The binder, an antibody Fv, covers a surface of a Bacillus DUF6973 domain-containing protein formed by the end of one helix, a short loop and the helix that follows. The patch mixes tryptophans with polar side chains and backbone groups.

Target sequence: MNMAKAYYPSSTHNGKGDAFRHSYWNALMCKSIGCSNAKIVADNHERYNPGPQKEHDMDYYNNQKGRDMYQWRVHNGWSVSPQAMADNLRQDIRNGLLKYISYQYDSNGSLWWTNQ

Starting design: VH: QVQLVQSGAEVVKPGASVKVSCKASGYTFTSYSIHWVRQAPGQGLEWIGSIGPAKGFTNYAQKFQGRATLTVDTSISTAYMELSRLRSDDTAVYYCTRGDIKRRQGLDVWGKGTTVTVSS VL: DIVMTQTPLSLSVTPGQPASISCKSSQSLLDSDGDNYLSWYLQKPGQSPQSLIYKASNRFSGVPDRFSGSGSGTDFTLKISRVEAEDVGVYYCGQNLHPPVTFGSGTKVEIK

Folding the sequences together gives this model.
């Protein structure tokens, strides 16, 4: 998805652009294959991609937030078009509802809320 | 005839909680979300949140996250809004209103409102 | 949050004359399904809001045809072709594309 780069052009690896990408990917999967299957695919992707545990913790969190957003939109009668879901997740990131890793104060990285 | 009948007016002290009910009739309760909107004296409309009755999925305006709780009892076609840690600026008329889940036609039927007065 | 800006804030109309209210949103309300998720409401004095228009231009059942909505994207208009005494109240626009649902500040319509 090139949307994340368009919205977050200065974002580094594990930054806010990654938070958008993971949550949006999961929302789109919920729409196309259902949230149960989306969770299986997303969890398998984490299992196949080795890396630091804090990166997995971030990704599991953001993946679930994308699926959660899809669920309450559809069950409350809100549009689930790709653009509407993308706009929702951008708002969620602005409001600090997702996580990313910052290296500003810790060269090993630490988990931060997306509004920090 | 579609109706949303709300519970009566409340006078409460700061720091307390209030729970307002909204009983629906004349339609299939689970086909519509229930939204809560408040109006402070002389002010405009402010959305609090919504609930999808079939599964109970909720969404709240960030201002009310952690203070507002929306629930439903589908067996009696009734929605509830509870607001905790009340303060004087929570004094308002609280409306329930419904939204068509499938057609997404916005808010179409409104309750008559429940006046909540927070008196210090 | 999507900001809804209504103009004018108040309107004094001679009976039988037209009225027009503008609503602008800070983000497009046009969804990829082709619909604009913009509604219009009227709150008569002492009453709860009543819904007039959904999806920018569709009247709810029972709403007189002198009310019409138009616009797309970020710019919307409610028109009343001939204002009647019963049309007095505060008119609100509101969007339901993205939570939170947000409303304009209202336009008070009075009869001169």
């Amino acid at each position: 998805m090139n949307m994340a780069k368009a919205y977050y052009p200065s974002s580094t690896h594990n930054g806010k652009g990654d938070a958008f990408r993971h949550s949006y990917w999961n929302a789109l999967m919920c729409k196309s294959i259902g949230c149960s299957n989306a969770k299986i695919v997303a969890d398998n992707h984490e299992r196949y991609n080795p890396g630091p545990q804090k990166e997995h913790d971030m990704d599991y969190y953001n993946n679930q937030k994308g699926r959660d957003m899809y669920q309450w939109r559809v069950h409350n009668g809100w549009s689930v078009s790709p653009q509407a879901m993308a706009d929702n997740l951008r708002q969620d990131i602005r409001n600090g509802l997702l996580k990313y890793i910052s290296y500003q104060y810790d060269s090993n990285g630490s988990l931060w809320w997306t509004n920090q | 005839q579609v109706q949303l009948v709300q519970s009566g007016a409340e006078v409460v002290k700061p720091g307390a909680s209030v729970k307002v009910s909204c009983k629906a009739s004349g339609y299939t309760f689970t086909s519509y979300s229930i939204h809560w909107v408040r109006q402070a004296p002389g002010q405009g409309l402010e959305w609090i949140g919504s609930i999808g009755p079939a599964k109970g999925f909720t969404n709240y305006a960030q201002k009310f996250q952690g203070r507002a709780t929306l629930t439903v009892d589908t067996s009696i076609s009734t929605a509830y809004m509870e607001l905790s840690r009340l303060r004087s600026d929570d004094t308002a008329v609280y409306y329930c209103t419904r939204g068509d889940i499938k057609r997404r036609q916005g808010l179409d039927v409104w309750g008559k409102g429940t006046t909540v007065t927070v008196s210090s | 949050d999507i900001v809804m800006t209504q103009t004018p804030l108040s309107l004094s109309v001679t009976p039988g004359q037209p009225a027009s209210i503008s609503c602008k949103s800070s983000q497009s309300l046009l969804d990829s399904d082709g619909d604009n998720y913009l509604s219009w409401y009227l709150q008569k004095p002492g009453q709860s809001p009543q819904s007039l228009i959904y999806k920018a231009s569709n009247r709810f059942s029972g709403v007189p045809d002198r009310f019409s909505g138009s616009g797309s994207g970020t710019d919307f208009t409610l028109k009343i072709s001939r204002v009647e005494a019963e049309d007095v109240g505060v008119y609100y626009c509101g969007q339901n594309l993205h939570p939170p649902v947000t409303f304009g500040s209202g336009t008070k319509v009075e009869i001169k």

Numbering runs sequentially along each chain. Binder residues carry the prefix VH or VL, and residues without a prefix belong to the target. All structures, and all gains, losses and ties in binding, are computed rather than measured. Each round is compared with the reference, the best design up to that point.

## Round 1

The swaps are VH H35Y, G99N and D100P. VH H35, in CDR-H1, only grazes W78, and the CDR-H3 residues have no steady contact. With these swaps, the design is predicted to outperform the starting one, and it becomes the reference.

VH Y35 hydrogen-bonds to W78 and VH N99 to the N76 backbone, while VH P100 brushes G77. Better polar pairing around the target loop probably helps, although no swap is isolated.

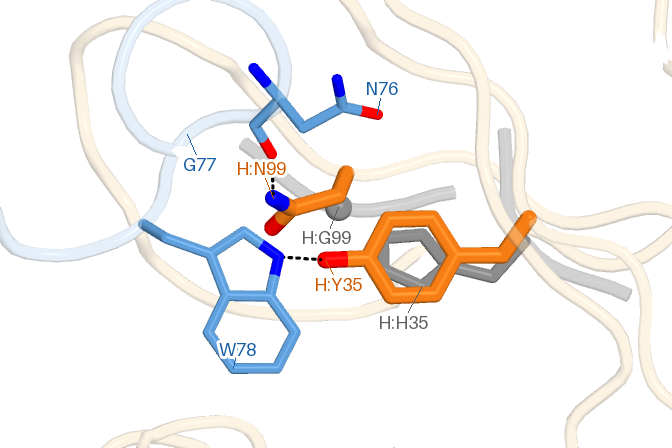
VH H35Y and G99N beside N76, G77 and W78, with old side chains in gray, new ones in orange and target residues in blue. These views use one predicted model apiece and draw its polar contacts as dashes; the text counts only contacts that most of the models share.

## Round 2

VH Y35R and R104W accompany VL P99Y. VH Y35 bonds to W78, and VH R104 lies along G77 to S79, bonding to the W78 backbone. VL P99 rests against W72, W78 and N88, with a backbone bond to Q91. The variant's predicted hold on the target is far weaker.

It cannot be placed reliably, so no contacts explain the loss. Crowding around W78 is one possibility.

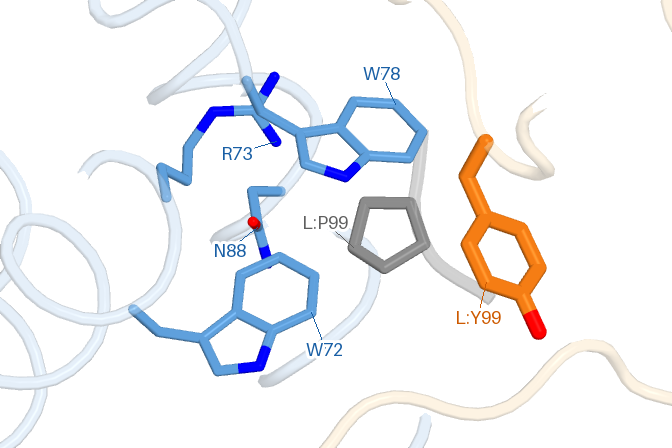
VL P99Y with W72, R73, W78 and N88.

## Round 3

This round combines VH F57S with VL H98I and P99M. VH F57, in CDR-H2, covers Q71, W72 and H75 and bonds to N76 through its backbone. VL H98 touches D87, and VL P99 meets both tryptophans. Predicted affinity decreases.

VL I98 spreads over A84, D87, N88 and Q91, and VL M99 keeps the tryptophan contacts. VH S57, however, reaches only H75, and bonds from VH S33, S50 and I51 to N76 disappear. Losing the aromatic cover may loosen the N76 network.

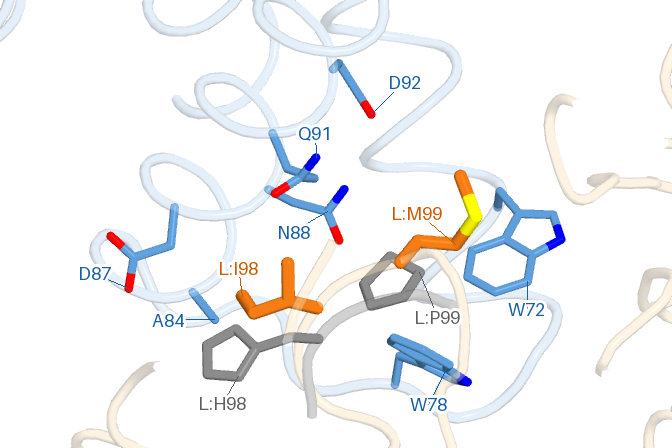
VL P99M and H98I with W72, W78, A84, D87, N88, Q91 and D92.

## Round 4

The swaps are VH S33N, VH T58W and VL P100I. VH S33 packs against N76 and bonds to its backbone, while VH T58 and VL P100 skim W72 and Q91, respectively. If these go ahead, the reference is expected to remain by far the better binder.

The pose shifts. VH N33 bonds to H75 and N76, VL I100 meets N95 and L97, and VH W58 adds little. VH Y35 loses W78, and VH S50 and I51 lose their N76 bonds, suggesting that the larger side chains displace the original fit.

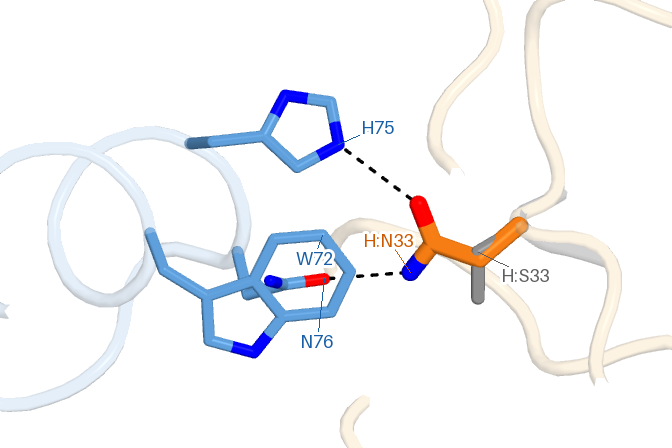
VH S33N near W72, H75 and N76, with the old binder laid onto the new pose.

## Round 5

VL H98L replaces a CDR-L3 histidine that rests on D87. The modelled hold on the target is stronger, and the variant becomes the reference.

Leucine contacts both D87 and N88. Elsewhere, VH Y35 gains a bond to the N76 backbone and VL S32 one to S81. A nonpolar side chain of this shape probably sits better against the helix, even though its neighbours there are polar.

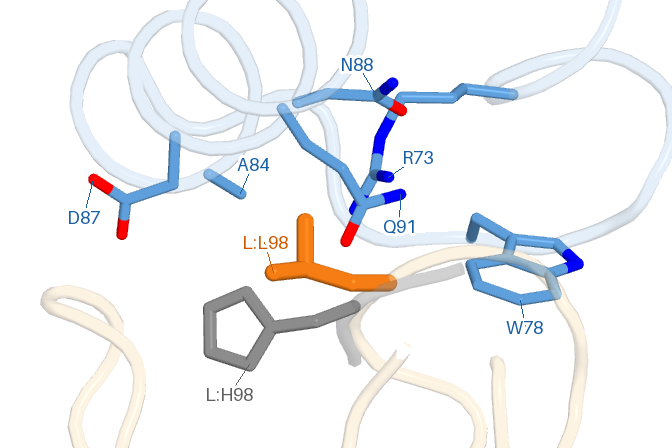
VL H98L with R73, W78, A84, D87, N88 and Q91.

## Round 6

VH S33R joins VL Y37M and P99V. The original residues contact N76, S79 and the tryptophan pair, respectively. Computed affinity falls sharply.

No dependable pose emerges. Arginine may be too long for the space beside N76, but this round cannot separate the swaps.

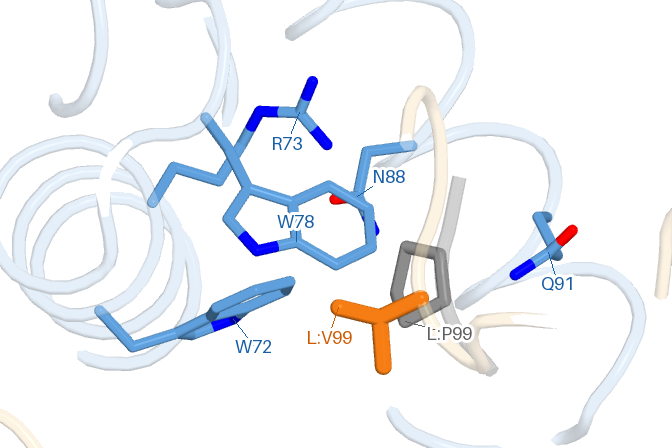
VL P99V near W72, R73, W78, N88 and Q91, with the variant laid onto the earlier design's pose.

## Round 7

VH G52D is paired with the CDR-L1 swaps VL L30A and S32D. The VH G52 backbone bonds to N76, VL S32 bonds to S81, and VL L30 has no lasting contact. The reference is predicted to stay the better binder.

VL D32 engages S81, P82 and Q83, while VL A30 remains out of contact. VH D52 bonds to H75, but the backbone bonds from VH 51, 52 and 57 to N76 vanish. The gains at the edge apparently fail to offset this central loss.

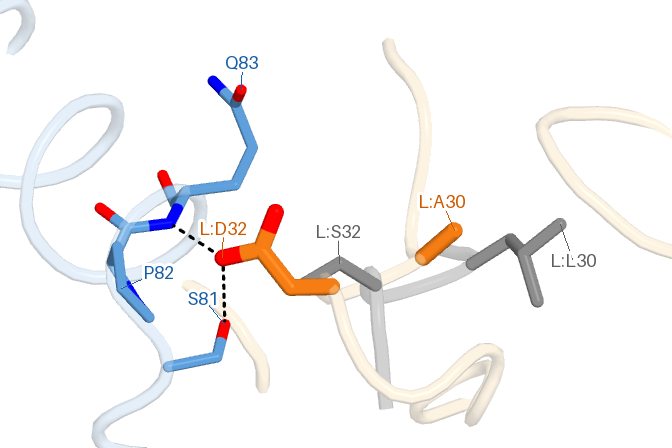
VL S32D and L30A with S81, P82 and Q83.

## Round 8

The swaps are VH I51L, VH N59G and VL L98V. VH I51 bonds to N76 through its backbone, VH N59 lies against W72, and VL L98 spans D87 and N88. The variant's hold is predicted to be weaker.

VH L51 preserves its bond, but VH G59 hardly reaches W72 and VL V98 retains only D87. The VL P99 bond to Q91 also goes. The shorter side chains probably leave both helices less well covered.

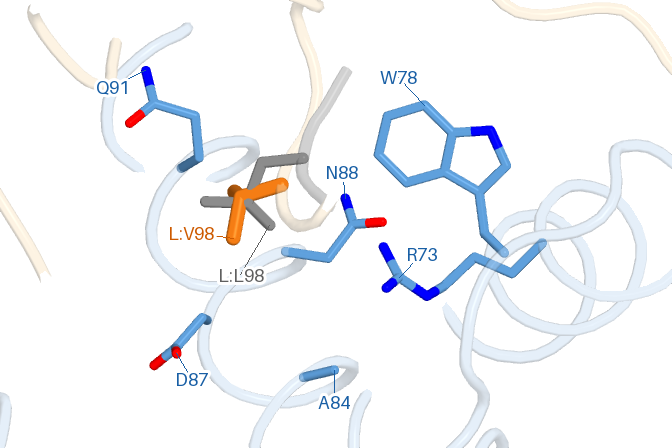
VL L98V with R73, W78, A84, D87, N88 and Q91.

## Round 9

VH S50Y and I101L accompany VL D31T. VH S50 bonds to N76, VH I101 contacts H75 and G77, and VL D31 bonds to S79 and S81. Predicted affinity drops steeply.

VH Y50 presses against W72 and N76 without the serine's bond, VH L101 trades G77 for N76, and VL T31 makes only glancing contact. Rearranged bonding around N76 and the lost serine contacts could both contribute.

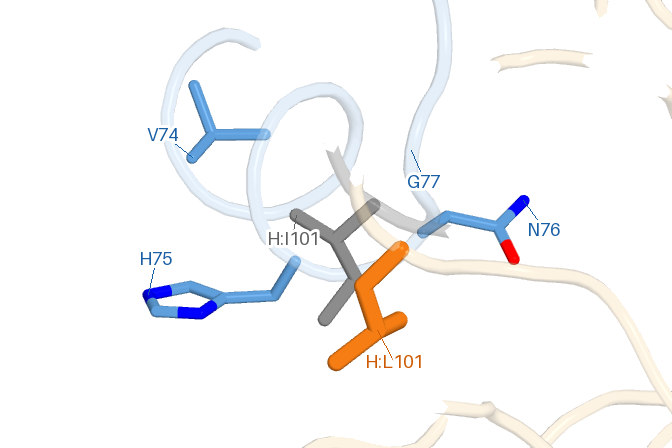
VH I101L with V74, H75, N76 and G77.

## Round 10

VL P99G removes the ring that lies against W72, W78 and N88. If this swap goes ahead, the reference is expected to be the better binder.

Glycine keeps the backbone bond to Q91 but none of the packing, and VH Y35 loses its N76 bond. The tryptophans appear to need a nonpolar partner here, and added loop flexibility may also cost binding.

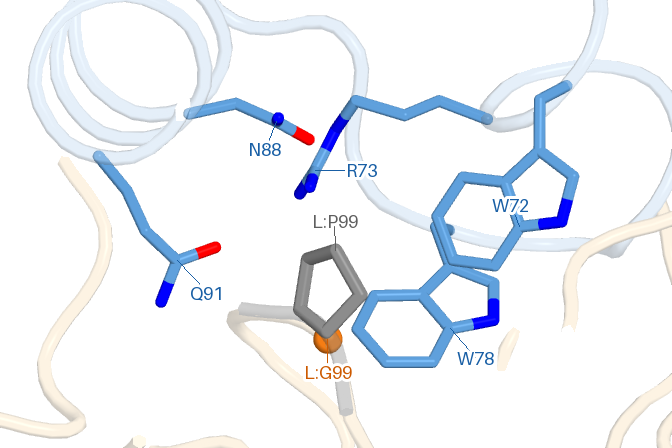
VL P99G with W72, R73, W78, N88 and Q91.

## Round 11

VL P99V alone replaces the same proline beside W72 and W78. The modelled hold is essentially unchanged, and the reference is retained.

Valine packs against both tryptophans, and its backbone bonds to N88 and Q91. VH Y35 again loses its N76 bond, so missing packing better explains the glycine result. The loss in round 6 probably stems from the other swaps or from their combination with valine.

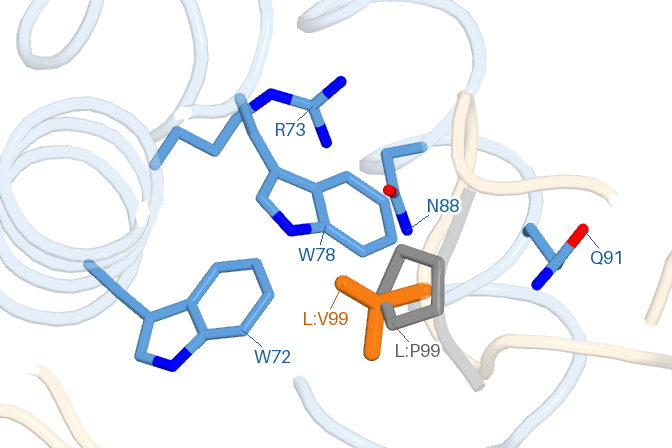
VL P99V with W72, R73, W78, N88 and Q91.

## Round 12

This round combines VH G52A and F57L with VL L30I. Both VH residues bond to N76 through their backbones, and VH F57 also covers Q71, W72 and H75. VL L30 makes no stable contact. Computed affinity decreases greatly.

VH A52 touches H75, VH L57 keeps Q71 and H75 but loses W72, and neither bonds to N76. VL I30 contacts nothing steadily. Together with rounds 3 and 7, this suggests that glycine and phenylalanine help seat the CDR-H2 backbone, although neither is tested alone.

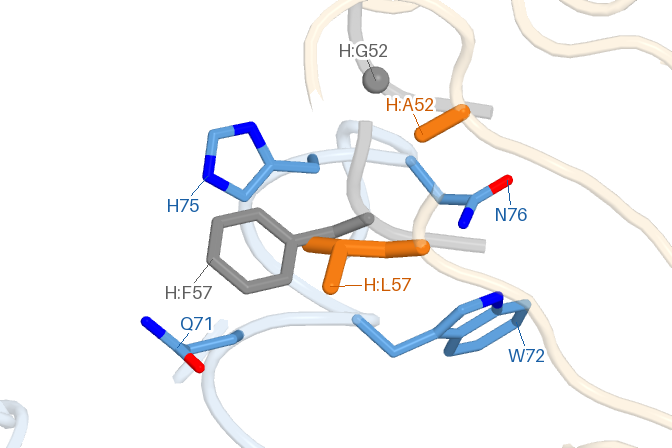
VH F57L and G52A with Q71, W72, H75 and N76.

## Round 13

The swaps are VH Y35G, VL N96G and VL L97Y. VH Y35 bonds to W78 and the N76 backbone, VL N96 rests on W78, and VL L97 bonds to R73 through its backbone. This variant is predicted to outperform the reference and replaces it.

VL Y97 keeps the R73 bond, packs against A84 and D87, and hydrogen-bonds to D87. The glycines make little or no contact. Tyrosine's ring and hydroxyl plausibly suit this partly acidic helix face, though the glycines may contribute by making room. The VH Y35 bonds are evidently dispensable in this combination.

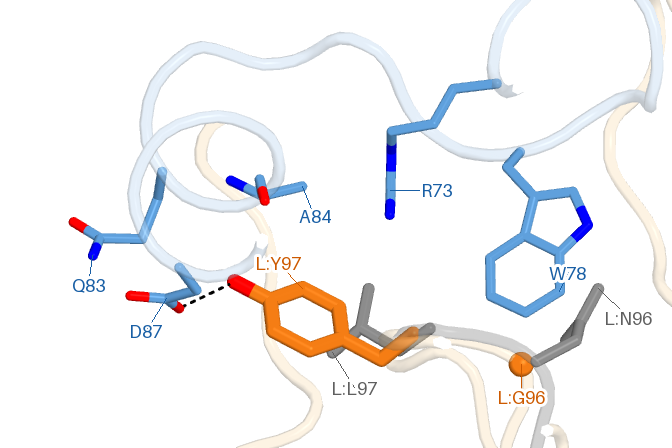
VL L97Y and N96G with R73, W78, Q83, A84 and D87.

## Round 14

VL D31Q lengthens a residue that bonds to S79 and packs against S79 and S81. The predicted hold on the target is weaker.

Glutamine bonds to both serines but loses the packing, and neighbouring VL S32 loses its bonds to S81 and Q83. The short, charged aspartate may seat CDR-L1 more closely.

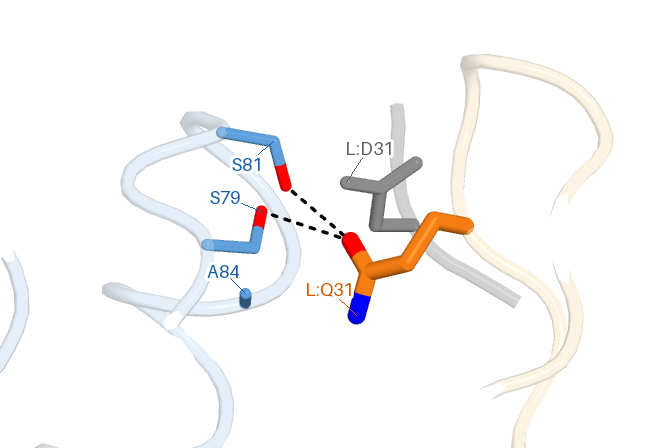
VL D31Q with S79, S81 and A84.

## What the predictions favor

The best design comes from round 13 and carries VH H35G, G99N and D100P with VL N96G, L97Y and H98L. It is predicted to bind far better than the starting design, through a confidently modelled interface.

Final design: VH: QVQLVQSGAEVVKPGASVKVSCKASGYTFTSYSIGWVRQAPGQGLEWIGSIGPAKGFTNYAQKFQGRATLTVDTSISTAYMELSRLRSDDTAVYYCTRNPIKRRQGLDVWGKGTTVTVSS VL: DIVMTQTPLSLSVTPGQPASISCKSSQSLLDSDGDNYLSWYLQKPGQSPQSLIYKASNRFSGVPDRFSGSGSGTDFTLKISRVEAEDVGVYYCGQGYLPPVTFGSGTKVEIK

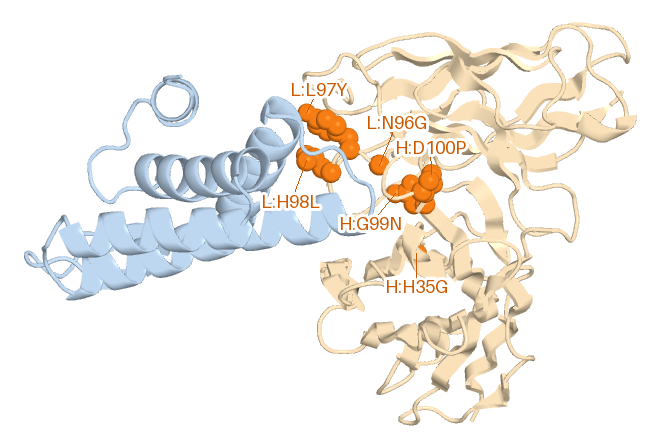
The final complex, with the target in pale blue, the binder in pale orange and side chains that differ from the start as orange spheres.

The predictions favor a close polar fit around N76, supplied by small VH S33, S50 and G52, by VH N99 and by the CDR-H2 backbone. Aromatic VH F57 covers the adjoining helix, while VH I101 and R104 lie along the target loop. W72 and W78 favor a compact nonpolar residue at VL 99, either proline or valine. The helix face around D87 suits tyrosine at VL 97 and leucine at VL 98, and the loop serines suit aspartate at VL 31.

The models argue against glycine at VL 99 and glutamine at VL 31. On the less direct evidence of combined swaps, they also disfavor enlarging VH 33, 50 or 52 and removing the ring at VH 57. New contacts elsewhere do not rescue variants in which CDR-H2 loses its bonds to N76.